# Mutations in a nanobody against a Sphingobacterium rhodanese domain

The target was a rhodanese domain-containing protein from Sphingobacterium.

Target sequence: MIKILTLPEFKAQIENKPVQLLDVRTEMEYDLGKIEGSTLINVQSSDFEELAAQKVNLDEPIYLYCRSGMRSQIAAKLLENIGAKEIYDLQGGYVSWIQNNK

Starting nanobody, numbered sequentially along the chain: QVQLQESGGGLVQPGGSLRLSCAASGFTDKNHIMSWVRQAPGEGREWVSSIRVSKGTTYYDDSVKGRFTIARDNVKNTLYLLMDSLKSDDTAVYYCTTSIEYTEDGDDEEVWGQGTQVTVSS

Modelled complex:
């Protein structure tokens, strides 16, 4: 199951509780700014699927985002293909997050 | 600089077939994902299919699985979408897109082609 969450929904679900939060952008983007608590796994890396299987529990909810939403939609599909069951994608990505959380 | 140009769209009847092409130029490495995305009139963009260039692994949206095939010619640097068993719901502008790994002067960004129209109508 893949569901796109609005910023308020995403924020409400990841704040104040432990979640699996993935940033699927590049290392440079991550170094310039990220959502606190996120783990970086670049969807463009040839090792993306392997790293995801090592670093996340595919049987538990996964929250993910990219810069503006397209890469994270692709990442969600790749994660589902390797067995992830419950995936939440941030609508509007990191750009939306920083505009509303400064 | 990376440039993408789609072609092969057209008008077909339900059950028909088309092959879309995306000519790509300006790539400096193989560490990227190429994708087809479509947009019907008045609708948001919908992901269709992707290929991981380095491994050749392919991915499909459930709505096209078994009907569409994504493929890439590494020599010509051309991405294809072979569309079979077309339905009226497949009517859309089809875009080729890719994300560029940051190894150049700018930030990572998505590159889009101009789109090619596919119309499925009886």
């Amino acid at each position: 199951m893949i569901k796109i969450l609005t910023l308020p929904e995403f924020k409400a679900q990841i704040e104040n509780k432990p979640v699996q939060l993935l940033d699927v952008r590049t290392e440079m983007e991550y170094d310039l700014g990220k959502i606190e608590g996120s783990t970086l796994i670049n969807v463009q890396s040839s090792d993306f699927e392997e790293l995801a299987a090592q670093k996340v529990n595919l049987d538990e909810p996964i929250y993910l985002y990219c810069r503006s939403g397209m890469r994270s939609q692709i990442a969600a599909k790749l994660l589902e293909n390797i067995g992830a069951k419950e995936i939440y994608d941030l609508q509007g990505g990191y750009v939306s997050w920083i505009q509303n959380n400064k | 600089q990376v440039q993408l140009q789609e072609s092969g769209g057209g008008l077909v009847q339900p059950g028909g077939s088309l092959r879309l092409s995306c000519a790509a130029s300006g790539f400096t490495d193989k560490n990227h994902i190429m994708s087809w995305v479509r947009q019907a009139p008045g609708e948001g963009r919908e992901w269709v299919s992707s290929i991981r260039v380095s491994k050749g692994t392919t991915y499909y949206d459930d709505s096209v699985k078994g009907r569409f095939t994504i493929a890439r010619d590494n020599v010509k640097n051309t991405l294809y979408l072979l569309m079979d068993s077309l339905k009226s719901d497949d009517t859309a502008v089809y875009y080729c897109t890719t994300s560029i790994e940051y190894t150049e002067d700018g930030d990572d960004e998505e590159v889009w082609g101009q789109g090619t129209q596919v119309t499925v109508s009886s």

Every structure, gain and loss described here was computed rather than measured.

## R52Y and D107I

Predicted binding was stronger after R52Y in CDR2 and D107I in CDR3. The starting nanobody could not be placed reliably on the target, but this mutant could. Y52 hydrogen-bonded to the backbone of target V43 and lay against S45, S46 and L78, while I107 rested on target R67. A tyrosine plausibly suited a site offering both backbone polar groups and a leucine, although neither mutation was tested alone. The mutant became the template, the design on which further mutations were made.

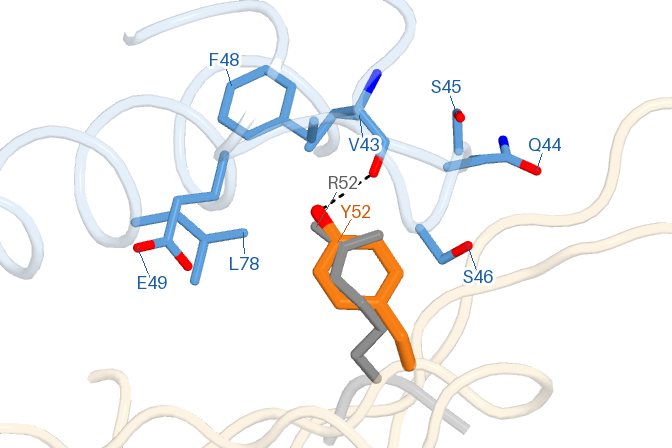
R52Y beside target V43, S45, S46 and L78, with the old side chain gray, the new one orange and target residues blue. Only one of the repeated predictions is pictured each time, with dashes for its possible hydrogen bonds; the description keeps to bonds found in a majority of the models.

## H32T and S99I

Combining H32T in CDR1 with S99I in CDR3 was predicted to be damaging. H32 had grazed target Q44, whereas T32 made no lasting contact. I99 kept the serine's contact with target R71 and also reached Q44 and M70. Elsewhere, binder D62 came close to target E80, and repulsion between these acids may have offset the added packing. The template was kept.

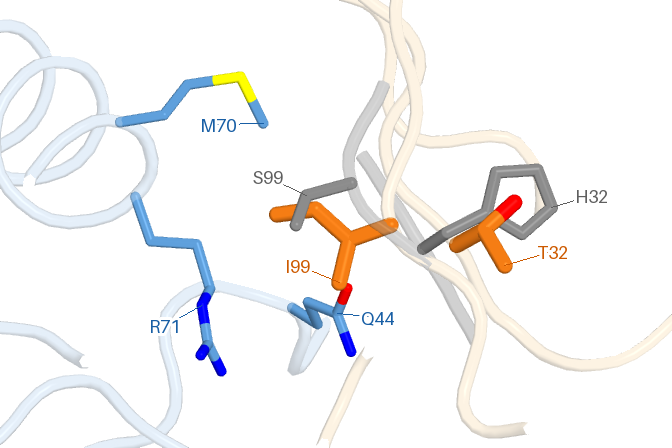
S99I and H32T with target Q44, M70 and R71.

## S35G and Y59E

With S35G in CDR1 and Y59E in CDR2, predicted binding was much weaker. The mutant had no dependable placement and was discarded. S35 had only brushed target I74, but Y59 had hydrogen-bonded to target E49 and packed against L78 and N81. Glutamate would remove the aromatic surface and put a negative charge near E49, a likely cost, though the glycine may also have loosened the fold.

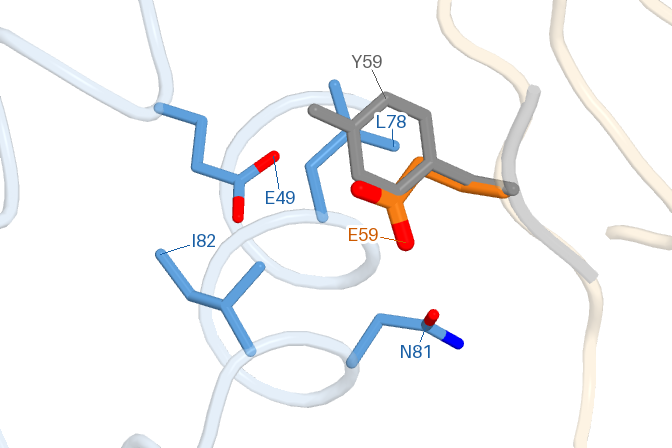
Y59E laid onto the template's pose, with target E49, L78, N81 and I82.

## K55H and I107W

K55H in CDR2, made with I107W in CDR3, was predicted to be severely damaging. No reliable complex emerged, and neither mutation was kept. In the template, K55 had touched target S46 and formed a salt bridge with D47, which a largely neutral histidine would struggle to replace. Tryptophan may also have been too bulky where I107 had met target R67. The two effects could not be separated.

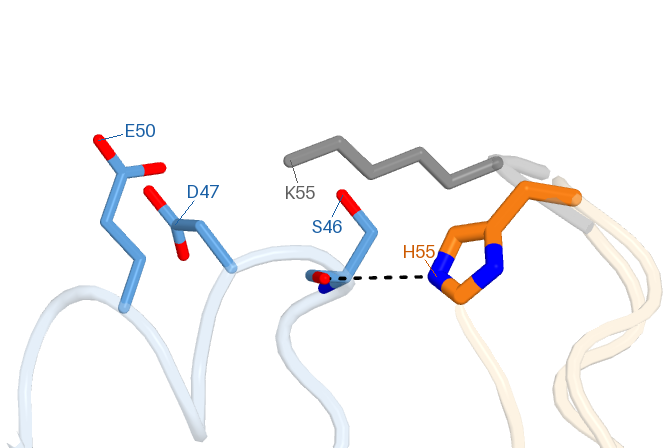
K55H near target S46, D47 and E50.

## D108A

The single CDR3 mutation D108A was predicted to be advantageous and entered the template. D108 had packed against target R71 and formed a salt bridge with it. A108 gave up that pairing and hydrogen-bonded through its backbone to target E29, while binder S99 gained contact with target Q44. Removing the carboxylate probably let the loop approach the acidic E29. A salt bridge can thus be worth less than the arrangement it prevents.

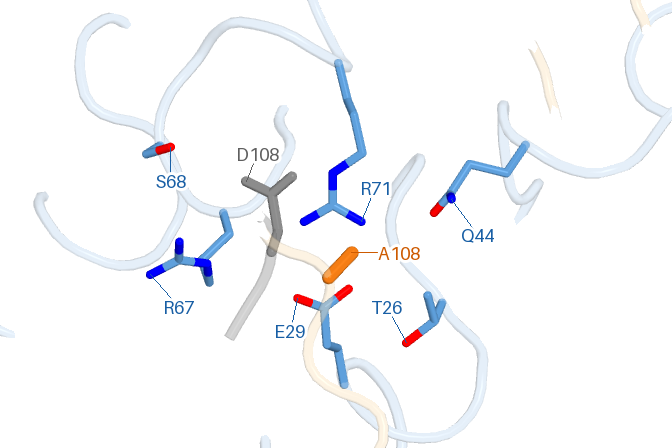
D108A among target E29, Q44, R67 and R71.

## K55Y and E110V

Predicted binding became far weaker when K55Y in CDR2 accompanied E110V in CDR3, and the template stood. K55 had hydrogen-bonded to the backbone of target S46 and paired with D47. E110 had lain against target M70 and hydrogen-bonded to its backbone. Tyrosine lacks the lysine's charge and valine has no polar side-chain group, but the mutant's position was too uncertain to show which loss mattered.

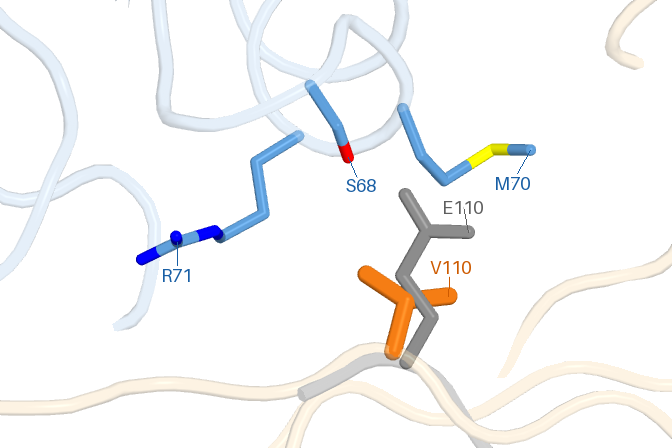
E110V beside target S68, M70 and R71.

## Y52H and E101R

The mutant carrying Y52H in CDR2 and E101R in CDR3 had much weaker predicted binding. It lacked a well-defined binding mode and was dropped. Histidine may have been too short to reproduce the tyrosine's bond to target V43 together with its packing on L78. E101R, meanwhile, reversed the charge of a residue that had rested on target T26, possibly a poor match for the target arginines facing CDR3.

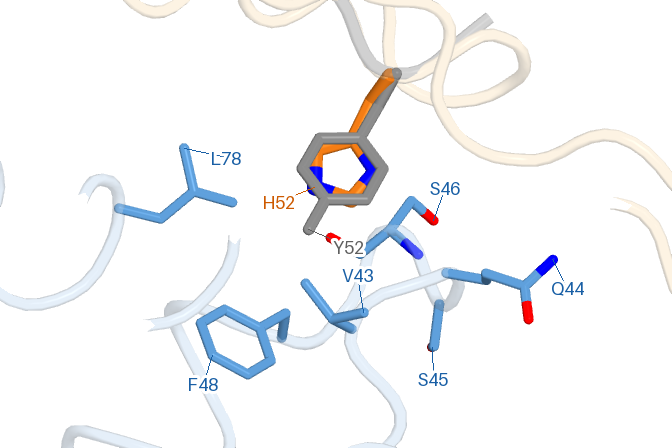
Y52H superimposed on the template's pose, with target V43, S45, S46 and L78.

## I33L and T57R

I33L in CDR1 and T57R in CDR2 made predicted binding stronger, and both were carried forward. T57 had made no persistent contact, whereas the longer, positive R57 formed salt bridges with target E49 and E50. L33 exchanged the isoleucine's packing on target Q44 for light touches on V43, Q44, I74 and L78. Charge complementarity was the more visible explanation, but the leucine may have contributed.

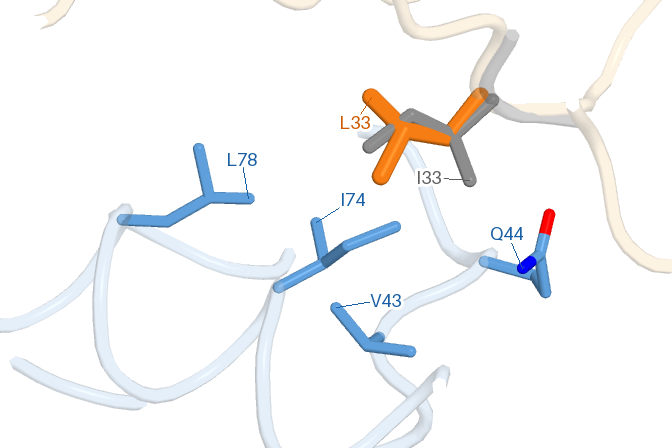
I33L with target V43, Q44, I74 and L78.

## Y52Q and E101N

Together, Y52Q in CDR2 and E101N in CDR3 were predicted to be highly damaging and were rejected. Q52 touched only target S46, losing the bond to V43 and the packing on S45 and L78, and N101 no longer held against target T26. Binder Y59 and Y60 also lost their contacts with target N81, as did S99 with target Q44. Such scattered losses suggested that the whole nanobody had shifted.

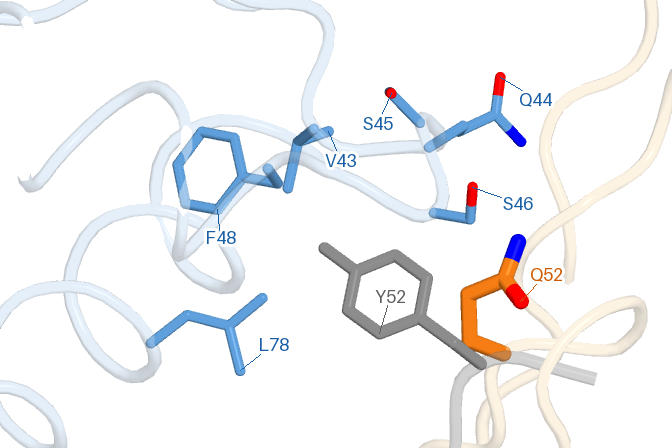
Y52Q beside target V43, S45, S46 and L78.

## T98H

T98H, in CDR3, gave weaker predicted binding and was not retained. The threonine had skimmed target Q44. Histidine made no stable contact, although binder Y52 now packed on Q44. These small contact changes did not explain the result.

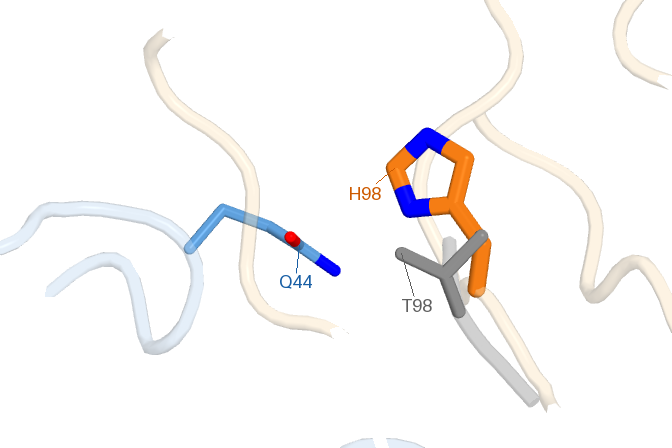
T98H near target Q44.

## I100V and E110D

The CDR3 pair I100V and E110D was predicted to be advantageous and joined the template. Neither residue at position 100 steadily touched the target. D110 still lay against target M70 but lacked the glutamate's hydrogen bond to its backbone. That bond therefore appeared dispensable, though the contacts offered no reason for the gain.

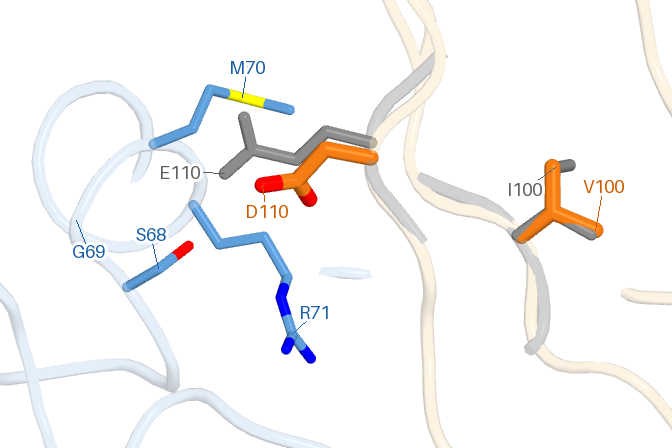
E110D and I100V with target S68, G69, M70 and R71.

## D29F and K55T

Predicted binding was stronger with D29F in CDR1 and K55T in CDR2, and this mutant became the template. Position 29 had no regular target contact before or after. T55 only brushed target S46, giving up the lysine's hydrogen bond there and its salt bridge with D47, while binder L33 settled against target Q44. An indirect adjustment of the loops may have been responsible. Loss of the lysine alone thus seemed unlikely to explain the earlier K55H and K55Y mutants, where the new rings or the partner mutations were likelier causes.

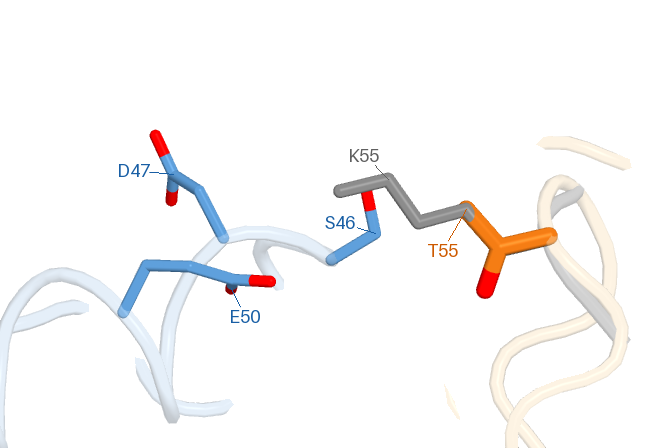
K55T near target S46, D47 and E50.

## R57S and E101D

R57S in CDR2 with E101D in CDR3 left predicted binding weaker, so the template was unchanged. Serine lost the salt bridge between R57 and target E49 and found no replacement, and D101 barely reached target T26, on which E101 had packed. Both side chains had been shortened, and either loss of reach could have mattered.

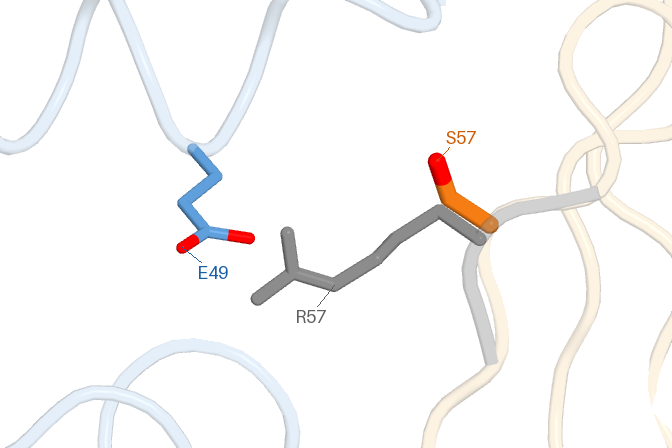
R57S opposite target E49.

## S99Y

On its own, S99Y in CDR3 was predicted to be damaging and was set aside. Y99 kept the packing on target R71, hydrogen-bonded to E29 and R71, and used its backbone to bond to Q44. Binder Y52 and E101 also gained hydrogen bonds, but the backbone bond from A108 to target E29 disappeared. As with isoleucine, a larger residue at 99 added contacts without benefit, perhaps because its bulk disturbed the seating of CDR3.

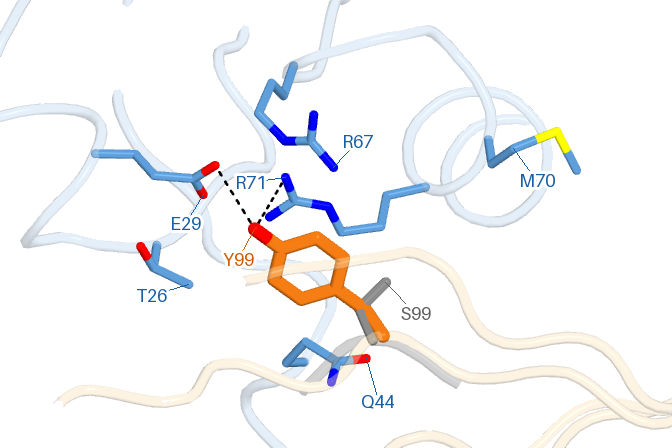
S99Y among target E29, Q44, M70 and R71.

## S54G and R57S

Weaker predicted binding followed the CDR2 mutations S54G and R57S, and neither was adopted. G54 lost the serine's light touch on target S46, S57 again lost the salt bridge with target E49, and binder E101 slipped off target T26. The decline in both R57S mutants supported a role for the arginine, although neither isolated it.

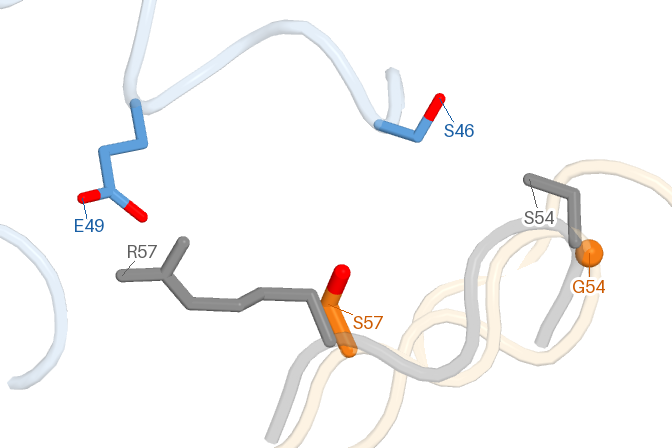
R57S and S54G with target S46 and E49.

## Y52S and A108H

Y52S in CDR2 plus A108H in CDR3 was predicted to be very damaging. The mutant had no trustworthy orientation on the target, and the template remained. Serine could hardly fill the space that Y52 had occupied between target V43, S45, S46 and L78. Histidine may also have crowded the spot where the A108 backbone had met target E29.

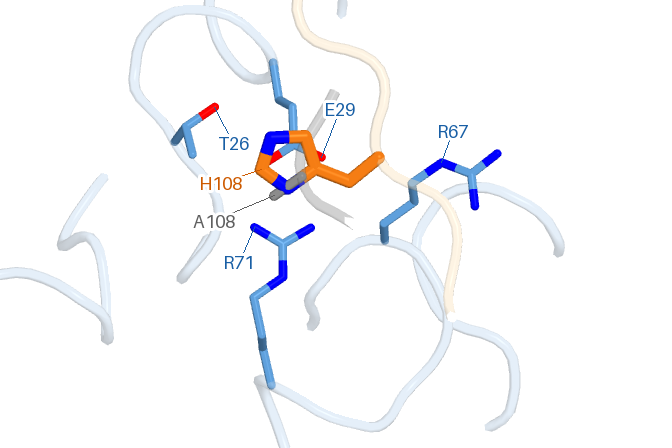
A108H with target T26, E29, R67 and R71.

## Y52R and S54G

Predicted binding was far weaker for Y52R and S54G, both in CDR2, and the mutant was discarded. R52 hydrogen-bonded to the backbones of target V43, Q44 and S45, touched S46 and formed a salt bridge with E49, but lacked the tyrosine's packing on S45 and L78. G54 lost its touch on S46. Binder R57 and Y59 gained packing on target E49, while L33 lost it on Q44 and Y59 on N81. The added polar bonds, which must compete with water, apparently did not compensate for these losses.

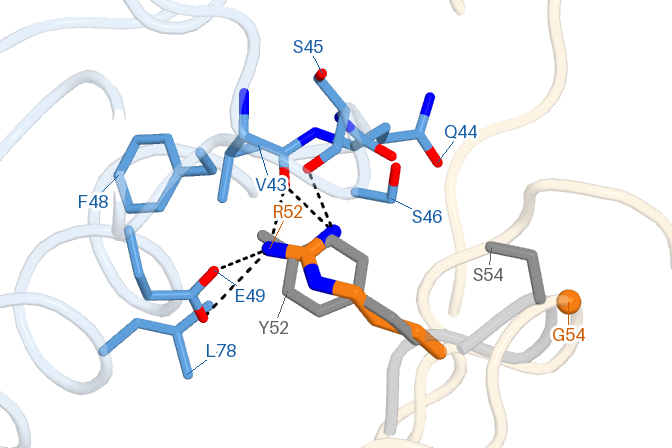
Y52R and S54G with target V43, Q44, S45, S46, E49 and L78.

## The resulting design and the target's preferences

The best design was the template formed by D29F and K55T, which also carried I33L, R52Y, T57R, I100V, D107I, D108A and E110D. Its predicted binding was far stronger than that of the starting nanobody, and its interface was modelled with confidence.

Final sequence: QVQLQESGGGLVQPGGSLRLSCAASGFTFKNHLMSWVRQAPGEGREWVSSIYVSTGRTYYDDSVKGRFTIARDNVKNTLYLLMDSLKSDDTAVYYCTTSVEYTEDGIAEDVWGQGTQVTVSS

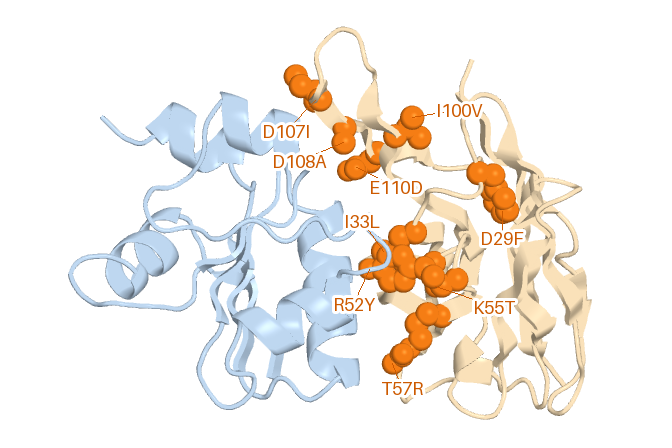
The whole final complex, with the target pale blue, the binder pale orange and side chains that differ from the start as orange spheres.

The predictions favored aromatic and aliphatic side chains around target L78, supplied by binder L33, Y52, Y59 and framework W47. The tyrosines combined packing with hydrogen bonds, Y52 to the backbone of target V43 and Y59 to E49. Around this core, binder R57 paired with target E49, framework D61 paired with target K77, and the Y60 backbone bonded to target N81.

In CDR3, the predictions favored small residues at 99 and 108, with S99 against target R71 and the A108 backbone bonded to target E29. Binder E101 rested on target T26, I107 on R67, and D110 and framework W112 on M70.

The predictions argued against bulk at 99, aspartate at 108 and histidine at 98. They also disfavored replacing Y52, Y59, R57 or E101, although that evidence came from paired mutations. Additional salt bridges and hydrogen bonds were not in themselves a reliable guide to stronger predicted binding.